# Mutating a minibinder against a Chryseobacterium DUF3168 protein

The target was a DUF3168 domain-containing protein from Chryseobacterium, possibly one domain of the full protein. The binding site consisted mostly of loops, along with a few strand residues and part of a helix, and it mixed hydrophobic, polar and charged side chains.

Target sequence: MKNPDKWIRKYFYQTLSNMVVNGIPVKLYDTTTPNNDNVLIVLSTQSGSDNWQTKCSVDKLRDINIDVITRYKGNVGSRALLDDIIEEILQRTEKISIENFIVQYYNISYPLDLNQSTSTETIYRKIIKYSLKLKEDGR

Starting minibinder, 66 residues: HPFPYGFSDANMEEMIRQAVEYRANPYLTGAQRRNYDRGINKWLRDPEFRRRFEAEERRQEARRAQ

Here is the predicted structure of the unmutated complex.
Amino acid sequence: MKNPDKWIRKYFYQTLSNMVVNGIPVKLYDTTTPNNDNVLIVLSTQSGSDNWQTKCSVDKLRDINIDVITRYKGNVGSRALLDDIIEEILQRTEKISIENFIVQYYNISYPLDLNQSTSTETIYRKIIKYSLKLKEDGR
Amino acid sequence: HPFPYGFSDANMEEMIRQAVEYRANPYLTGAQRRNYDRGINKWLRDPEFRRRFEAEERRQEARRAQ
Repeated sequence: MKNPDKWIRKYFYQTLSNMVVNGIPVKLYDTTTPNNDNVLIVLSTQSGSDNWQTKCSVDKLRDINIDVITRYKGNVGSRALLDDIIEEILQRTEKISIENFIVQYYNISYPLDLNQSTSTETIYRKIIKYSLKLKEDGR
Repeated sequence: HPFPYGFSDANMEEMIRQAVEYRANPYLTGAQRRNYDRGINKWLRDPEFRRRFEAEERRQEARRAQ
């Protein structure tokens, strides 16, 4: 029985690489960030379950969170860049294909939308959660 | 403000550095280059942005020449 987690991360990493939105590059990180970048996407947490339908049939339910962050030095900025990045992510992920699995369906939700402003920085942050139902290819 | 998306001076400095690095990537596809050009050329119409962008290009070129 195969674990889809690494193949899901591979798909999102490849799909969201080298993103430029309106002339602005967007950095992509898997799990951790090495620097305090200002415009970035993080492939963050994954969760899931395996639901046996029969002794030979299992549905693999998997969530992955895509954390999108824009930071502005000072009490400045706008949500417009974050919104444009989210739209580009959604366009790139219109069809999700995971190596070694059949994607039966997926759902998108937005569990976090956060604005934080202090005298030294402003942060706009949004998480896109992809909930996938997978079956092993050839099972 | 003349800066994209309300960026501060510090944000602009970082954005320009990353944009210049992106443009220099030899592995960009033609489609990626056209998409990048479409975006960045809007900002390059501003003389101050262009001046800062070109200064950063010179800085990165000098580092590569060492």

The binder faced this site with an N-terminal loop and two helices. Every structure and every effect on binding described here came from computational prediction, and none was measured. Each step was made on the best design so far and compared with it.

## 1. Y36F

Y36, in the binder's second helix, packed against target V20. Replacing it with phenylalanine was computed to be strongly favorable, and the mutation was carried forward.

F36 kept that contact and also reached target G23. A valine and a glycine offer no side-chain partner for a hydroxyl, so removing it probably let the ring settle against this loop at a lower desolvation cost.

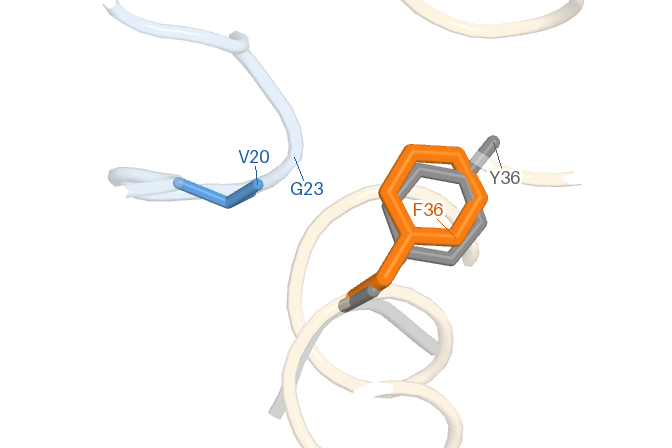
Y36F beside target V20 and G23, with the old side chain in gray, the new one in orange and target residues in blue. Only one of the repeated predictions is pictured each time, with dashes for its possible hydrogen bonds; the text counts only contacts that most of the models share.

## 2. F3Y/M15R

F3, in the binder's loop, had no consistent target contact, while M15 in the first helix rested on target I24. The pair was computed to be highly unfavorable and was dropped.

The variant could not be placed reliably on the target, leaving no new contacts to interpret. Putting a charge against isoleucine was a plausible cause, but this step did not separate the mutations.

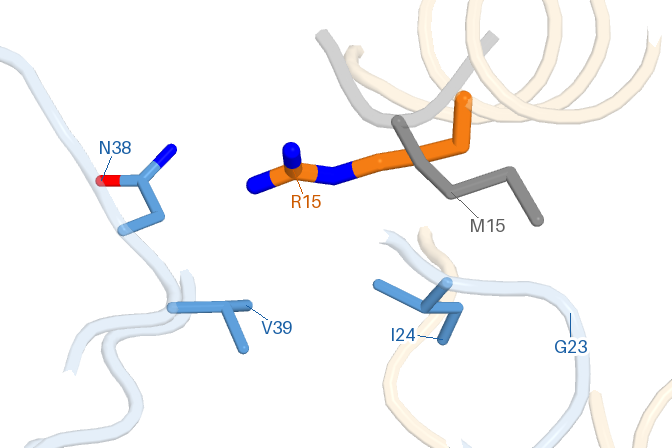
M15R with target G23, I24, N38 and V39.

## 3. M15R

Here the only change was to binder M15, the methionine lying on target I24. Arginine was computed to be very unfavorable, so the Y36F design remained the best so far.

R15 packed on target V39 instead. The binder's loop also suffered: Y5 lost its packing on target D84, F7 lost target L81, and S8 lost a hydrogen bond to the backbone of target K73. In this background, giving up the methionine seemed to disturb how the whole binder sat.

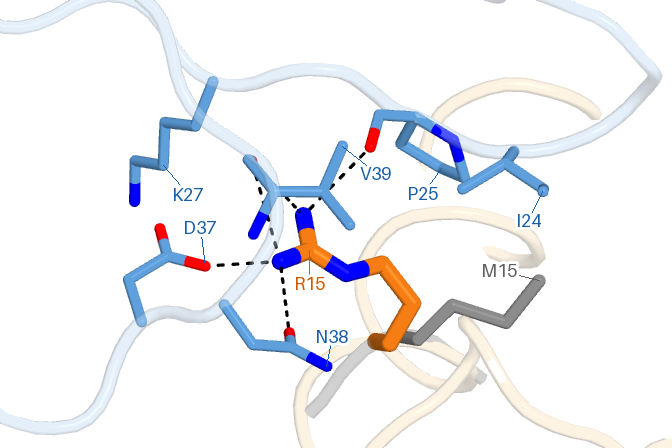
M15R with the old binder laid onto the new pose, near target I24, P25, K27, D37, N38 and V39.

## 4. F3Y/A10E/A19M

Binder F3 had no regular partner, and in the first helix A10 touched target K73 and A19 touched target P25. Together the mutations were computed to be favorable, and all three were kept.

Y3 stayed uninvolved, E10 still packed on target K73, and M19 covered target I24 as well as P25. Nearby contacts shifted both ways: binder Y5 gained a hydrogen bond with target Y72, for example, while binder Q18 left target K27. Added hydrophobic coverage by M19 is a reasonable explanation, though it was never tested alone.

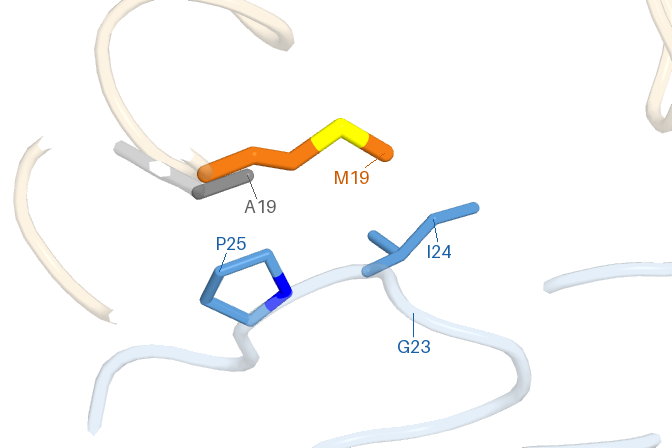
A19M next to target G23, I24 and P25.

## 5. Y22Q/N35S/K42H

Binder Y22, in the first helix, lay across target N18, V20 and P25 and hydrogen-bonded to the N18 backbone. In the second helix, N35 and K42 only grazed target V20 and N22, respectively. The computed effect was strongly unfavorable, and the set was discarded.

Q22 hydrogen-bonded to target N18 and touched P25 but no longer packed on N18 or V20. S35 and H42 made no lasting contacts. Loss of the broad aromatic surface may have dominated, and a new salt bridge from binder E10 to target K73 did not compensate.

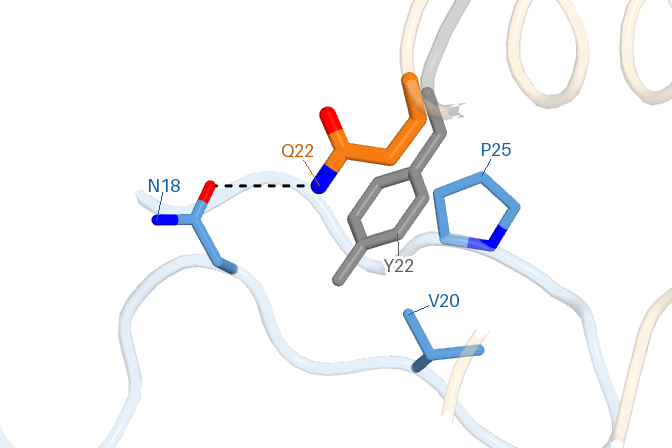
Y22Q with target N18, V20 and P25.

## 6. M15R/I40L

Binder M15 now packed on target I24 and V39, and I40 in the second helix brushed target G23. This combination was computed to be favorable and became the best design so far.

R15 retained only target V39, and L40 remained a marginal contact. Binder Q18 regained target K27 and hydrogen-bonded to target D37, while binder F7 and M19 lost target I24. Arginine may suit the vicinity of the acidic D37, but it had been unfavorable in step 3. Its effect therefore probably depended on L40, the step 4 mutations, or both.

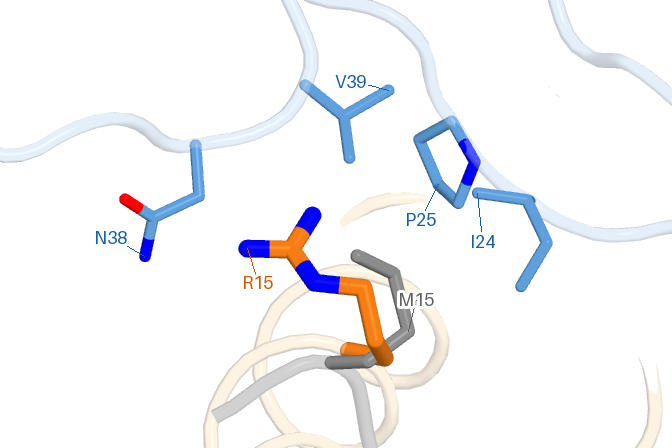
M15R among target I24, P25, N38 and V39.

## 7. R15I/Y22M/K42L

Binder R15 sat on target V39, Y22 spanned target N18, V20 and P25, and K42 lightly touched target N22. Changing all three was computed to be unfavorable, so the step 6 design stayed.

I15 moved to target I24, and L42 had no stable contact. M22 preserved packing on target V20 and P25 but lost N18, including the backbone hydrogen bond. Methionine apparently did only part of the tyrosine's job, although losing the arginine could also have mattered.

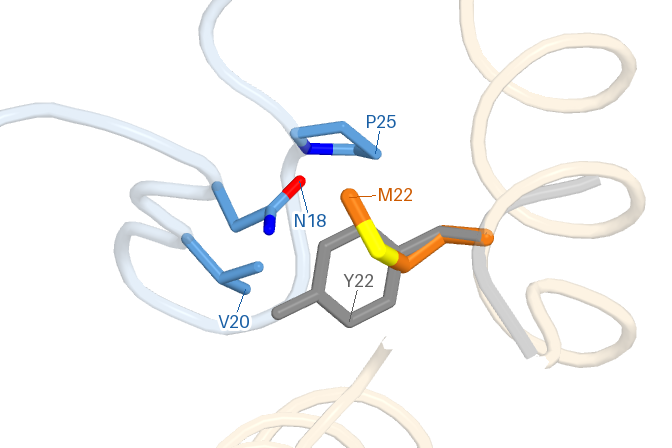
Y22M beside target N18, V20 and P25.

## 8. Y5F/Y22R

Y5, in the binder's loop, packed on target N22, A80, L81 and D84 and hydrogen-bonded to N22 and D84. Binder Y22 covered target N18, V20 and P25. The double mutation was computed to be highly unfavorable and was not kept.

No dependable binding arrangement emerged. Phenylalanine lacks the hydroxyl for Y5's side-chain hydrogen bonds, and arginine replaces Y22's ring with a flexible, charged chain. Either loss could have been responsible.

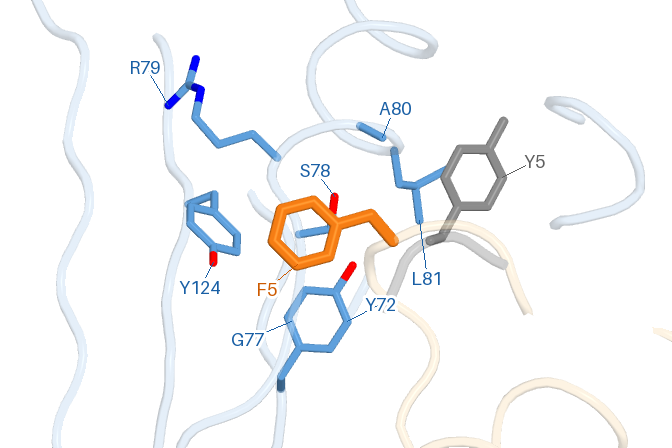
Y5F with the variant laid onto the earlier design's pose, near target Y72, G77, S78, A80 and L81.

## 9. R15Y

Binder R15, which packed on target V39, was changed to tyrosine. The result was computed to be strongly unfavorable, and arginine was retained.

Y15 packed on target N38 and V39 and hydrogen-bonded to the backbone of target R71, so its own contacts did not explain the outcome. However, binder Q18 lost target K27 and D37. The rigid ring may have displaced that part of the helix, or the positive charge may have been useful.

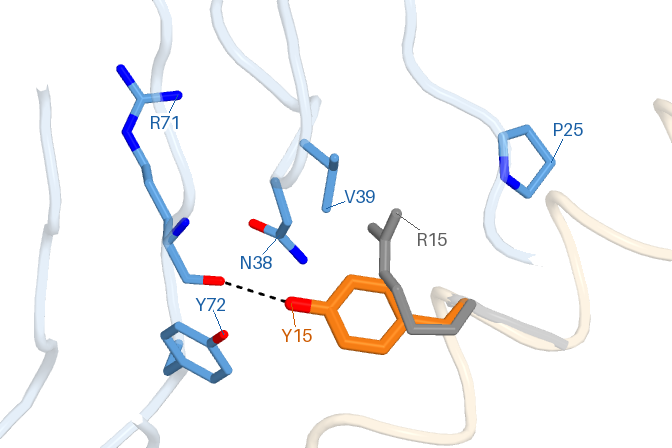
R15Y with target P25, N38, V39, R71 and Y72.

## 10. Q18E

Q18, in the binder's first helix, packed on target K27 and hydrogen-bonded to target D37. Glutamate was computed to be roughly neutral, and the best design so far kept Q18.

E18 still touched target K27, but the hydrogen bond gave way to a negative charge close to D37. Binder E14 gained a hydrogen bond to target N38. That gain and attraction to the lysine may have offset repulsion from the aspartate.

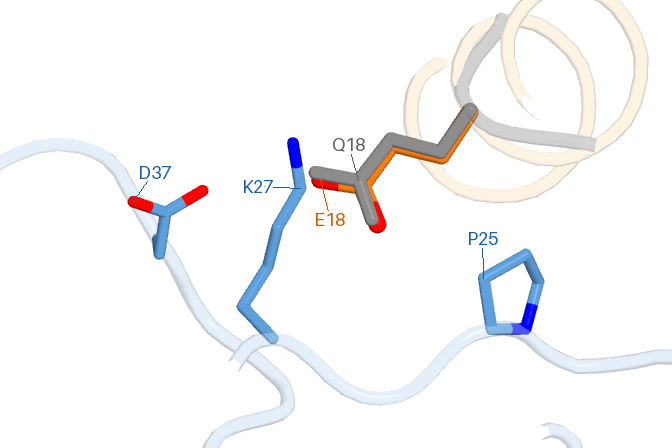
Q18E near target P25, K27 and D37.

## 11. Y5R/F36W

Binder Y5 nestled among target N22, A80, L81 and D84, while F36 lay on target V20 and G23. These mutations were computed to be very unfavorable, and neither went forward.

The prediction gave no trustworthy placement of the binder. Arginine could in principle pair with target D84, but it would probably fit poorly against A80 and L81. Tryptophan may also have been too large for the space at binder position 36.

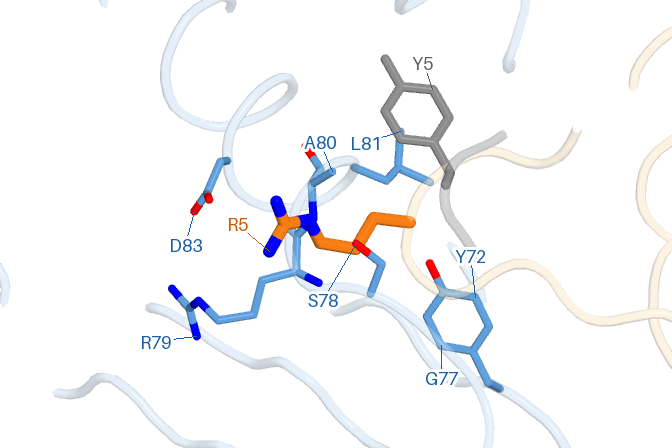
Y5R with the variant laid onto the earlier design's pose, near target Y72, S78, R79, A80, L81 and D83.

## 12. E10P/L40V

Binder E10 packed against target K73, and L40 just reached target G23. With a computed effect that was unfavorable, this pair was left behind.

P10 had no consistent contact, V40 remained peripheral, and binder Q18 lost its packing on target K27. Proline removes a backbone hydrogen-bond donor and restricts the local geometry, so it may have shifted the early part of the first helix. Valine is also a poorer helix former than leucine.

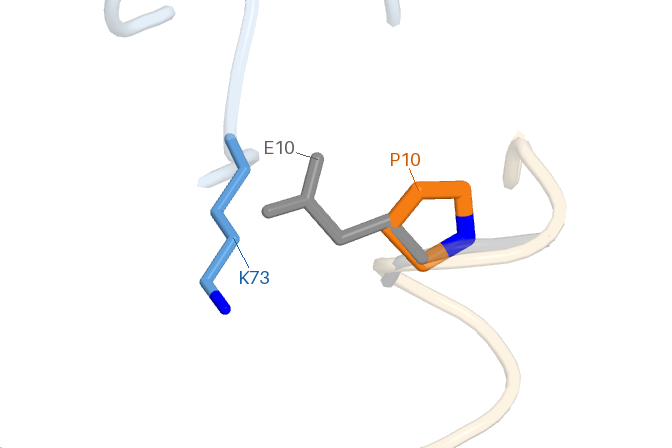
E10P beside target K73.

## 13. S8R

S8, in the binder's loop, made only glancing contact with target V76. Arginine there was computed to be unfavorable, so serine stayed.

R8 found no steady partner. Binder E14 gained a hydrogen bond to target N38 and was no longer close to the like charge of target D37. Both changes looked helpful, so the contacts did not account for this result.

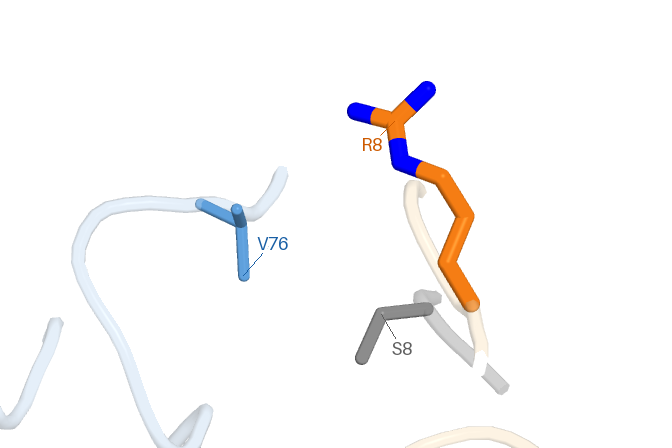
S8R near target V76.

## 14. Y5M

Binder Y5 combined packing on target A80 and L81 with hydrogen bonds to target N22 and D84 and a backbone-mediated bond with target Y72. On its own, Y5M was computed to be strongly unfavorable and was rejected.

M5 lost all those contacts and merely skimmed target S78, while neighboring binder F7 came off target L81. Hydrophobicity alone was apparently not enough: this spot seemed to need a ring that both packed and held a polar group in position.

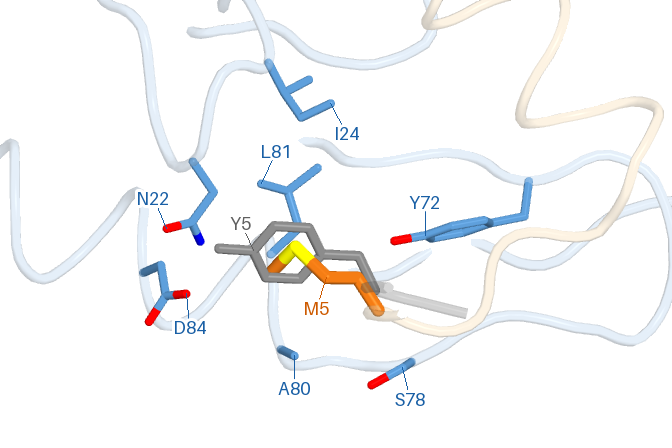
Y5M among target N22, I24, Y72, S78, A80, L81 and D84.

## 15. W43V

W43, in the binder's second helix, hydrogen-bonded to the backbone of target N22 and packed on target I24. Shortening it to valine was computed to be highly unfavorable, and tryptophan remained.

The variant had no reliable docked structure. Valine has neither the reach of the indole ring nor its NH donor, so the mutation probably removed an anchor on this target loop.

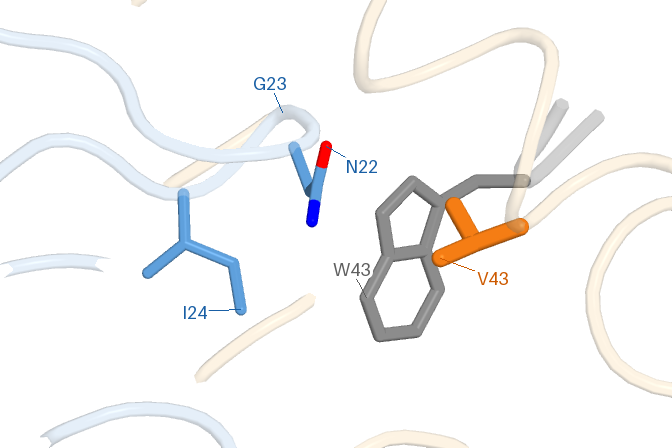
W43V with target N22, G23 and I24.

## 16. Q32N/G39V

In the binder's second helix, Q32 lightly contacted target S17 and N18, and G39 grazed target N22 and G23. A large unfavorable effect was computed, and the best design so far was unchanged.

N32 made faint contacts with target N18, V20 and R92, and V39 packed on target G23. Meanwhile, binder F36 lost G23, and binder Y22 and W43 lost their hydrogen bonds to the backbones of target N18 and N22. New contacts along the first helix, including a salt bridge from binder E21 to target K27, suggested a shifted pose. Valine may have acted as a wedge where glycine had left room, though it was not tested separately.

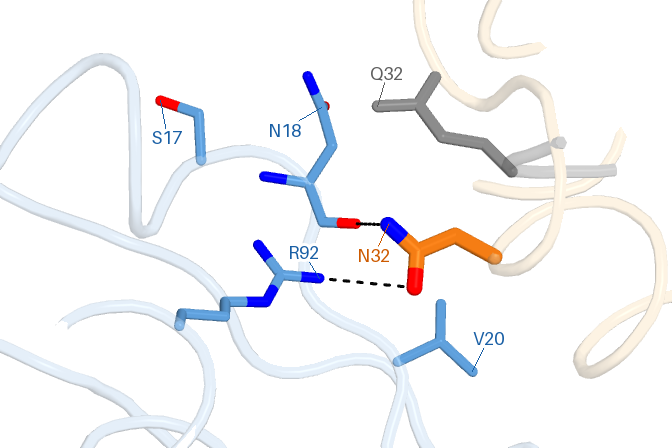
Q32N near target S17, N18, V20 and R92.

## 17. E10A/R15K

Binder E10 and R15 packed on target K73 and V39, respectively. Mutating both was computed to be very unfavorable, so neither change was adopted.

A10 made no regular contact, while K15 kept target V39 and added a hydrogen bond to target N38. These modest differences did not explain the size of the effect. Losing a negative charge near target K73, or the broad guanidinium group at binder position 15, may have contributed.

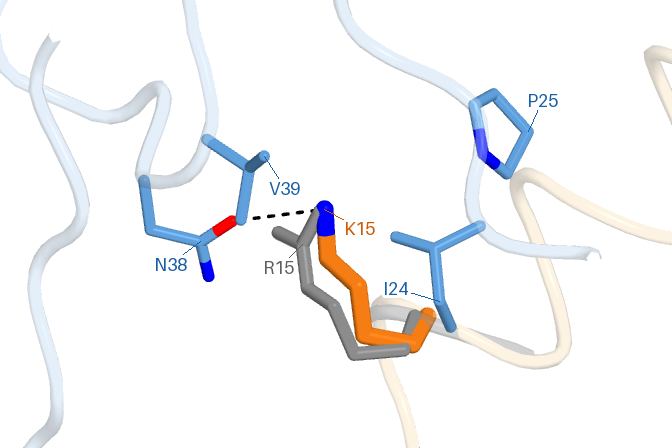
R15K with target I24, P25, N38 and V39.

## 18. M19L/N35D/F36Q

Binder M19 packed on target G23 and P25, N35 brushed target V20, and F36 covered target V20 and G23. The trio was computed to be strongly unfavorable and was set aside.

L19 kept only target P25, Q36 kept only target V20, and D35 stayed marginal. Binder F7 and Q18 also lost packing on target L81 and K27. Uncovering target G23 and bringing polar groups next to V20 probably hurt, but the individual contributions were unresolved.

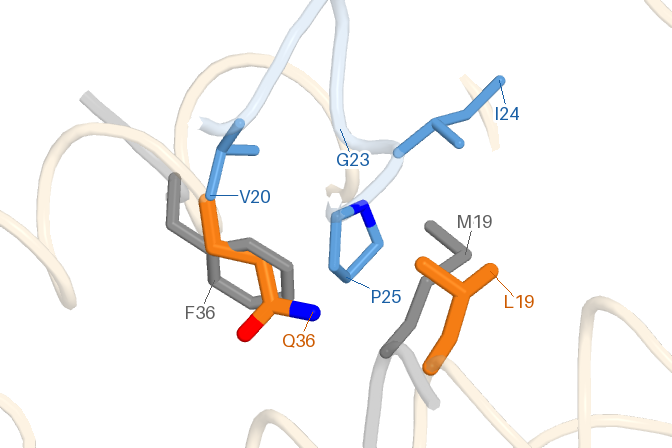
M19L and F36Q beside target V20, G23, I24 and P25.

## The final design and what this target wants

The overall best was the step 6 design, carrying F3Y/A10E/M15R/A19M/Y36F/I40L. It was computed to be far more favorable than the starting binder, and its interface was predicted with confidence.

Final sequence: HPYPYGFSDENMEERIRQMVEYRANPYLTGAQRRNFDRGLNKWLRDPEFRRRFEAEERRQEARRAQ

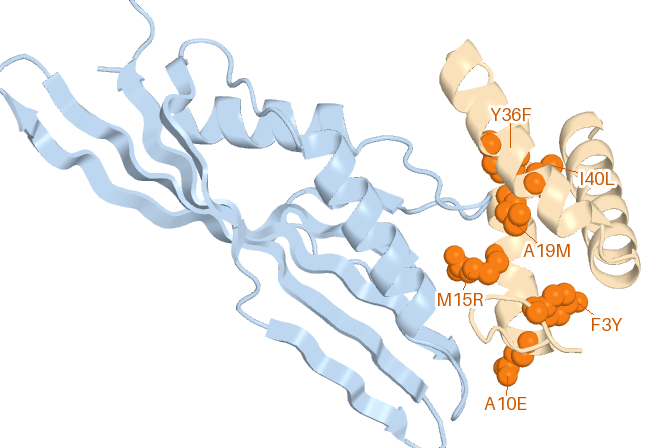
The final complex, with the target in pale blue, the binder in pale orange and the side chains that differ from the start as orange spheres.

The predictions favored an interface built on aromatic binder residues. Single mutations gave the clearest support for tyrosine at 5, packing on target A80 and L81 while bonding to N22 and D84; tryptophan at 43, reaching target I24 and the N22 backbone; and phenylalanine at 36, over target V20 and G23. Binder Y22 and M19 covered the same target loop from N18 to P25, although their evidence came from combined mutations. Binder F7 packed on target Y72 and L81 but was never varied.

Along the polar edge, the preferred design had E10 by target K73, R15 on target V39 and Q18 by target K27 and D37, with glutamate about equally acceptable at 18. Arginine at 15 depended on its background, but once it was in place, every variant that replaced it was computed to be unfavorable.

The predictions argued against trading the aromatic anchors for smaller or charged residues and against arginine at binder position 8. More tentatively, they disfavored proline at 10 and added bulk at 39. They tended to favor preserving the existing fit, since a mutation could gain contacts of its own while costing its neighbors theirs.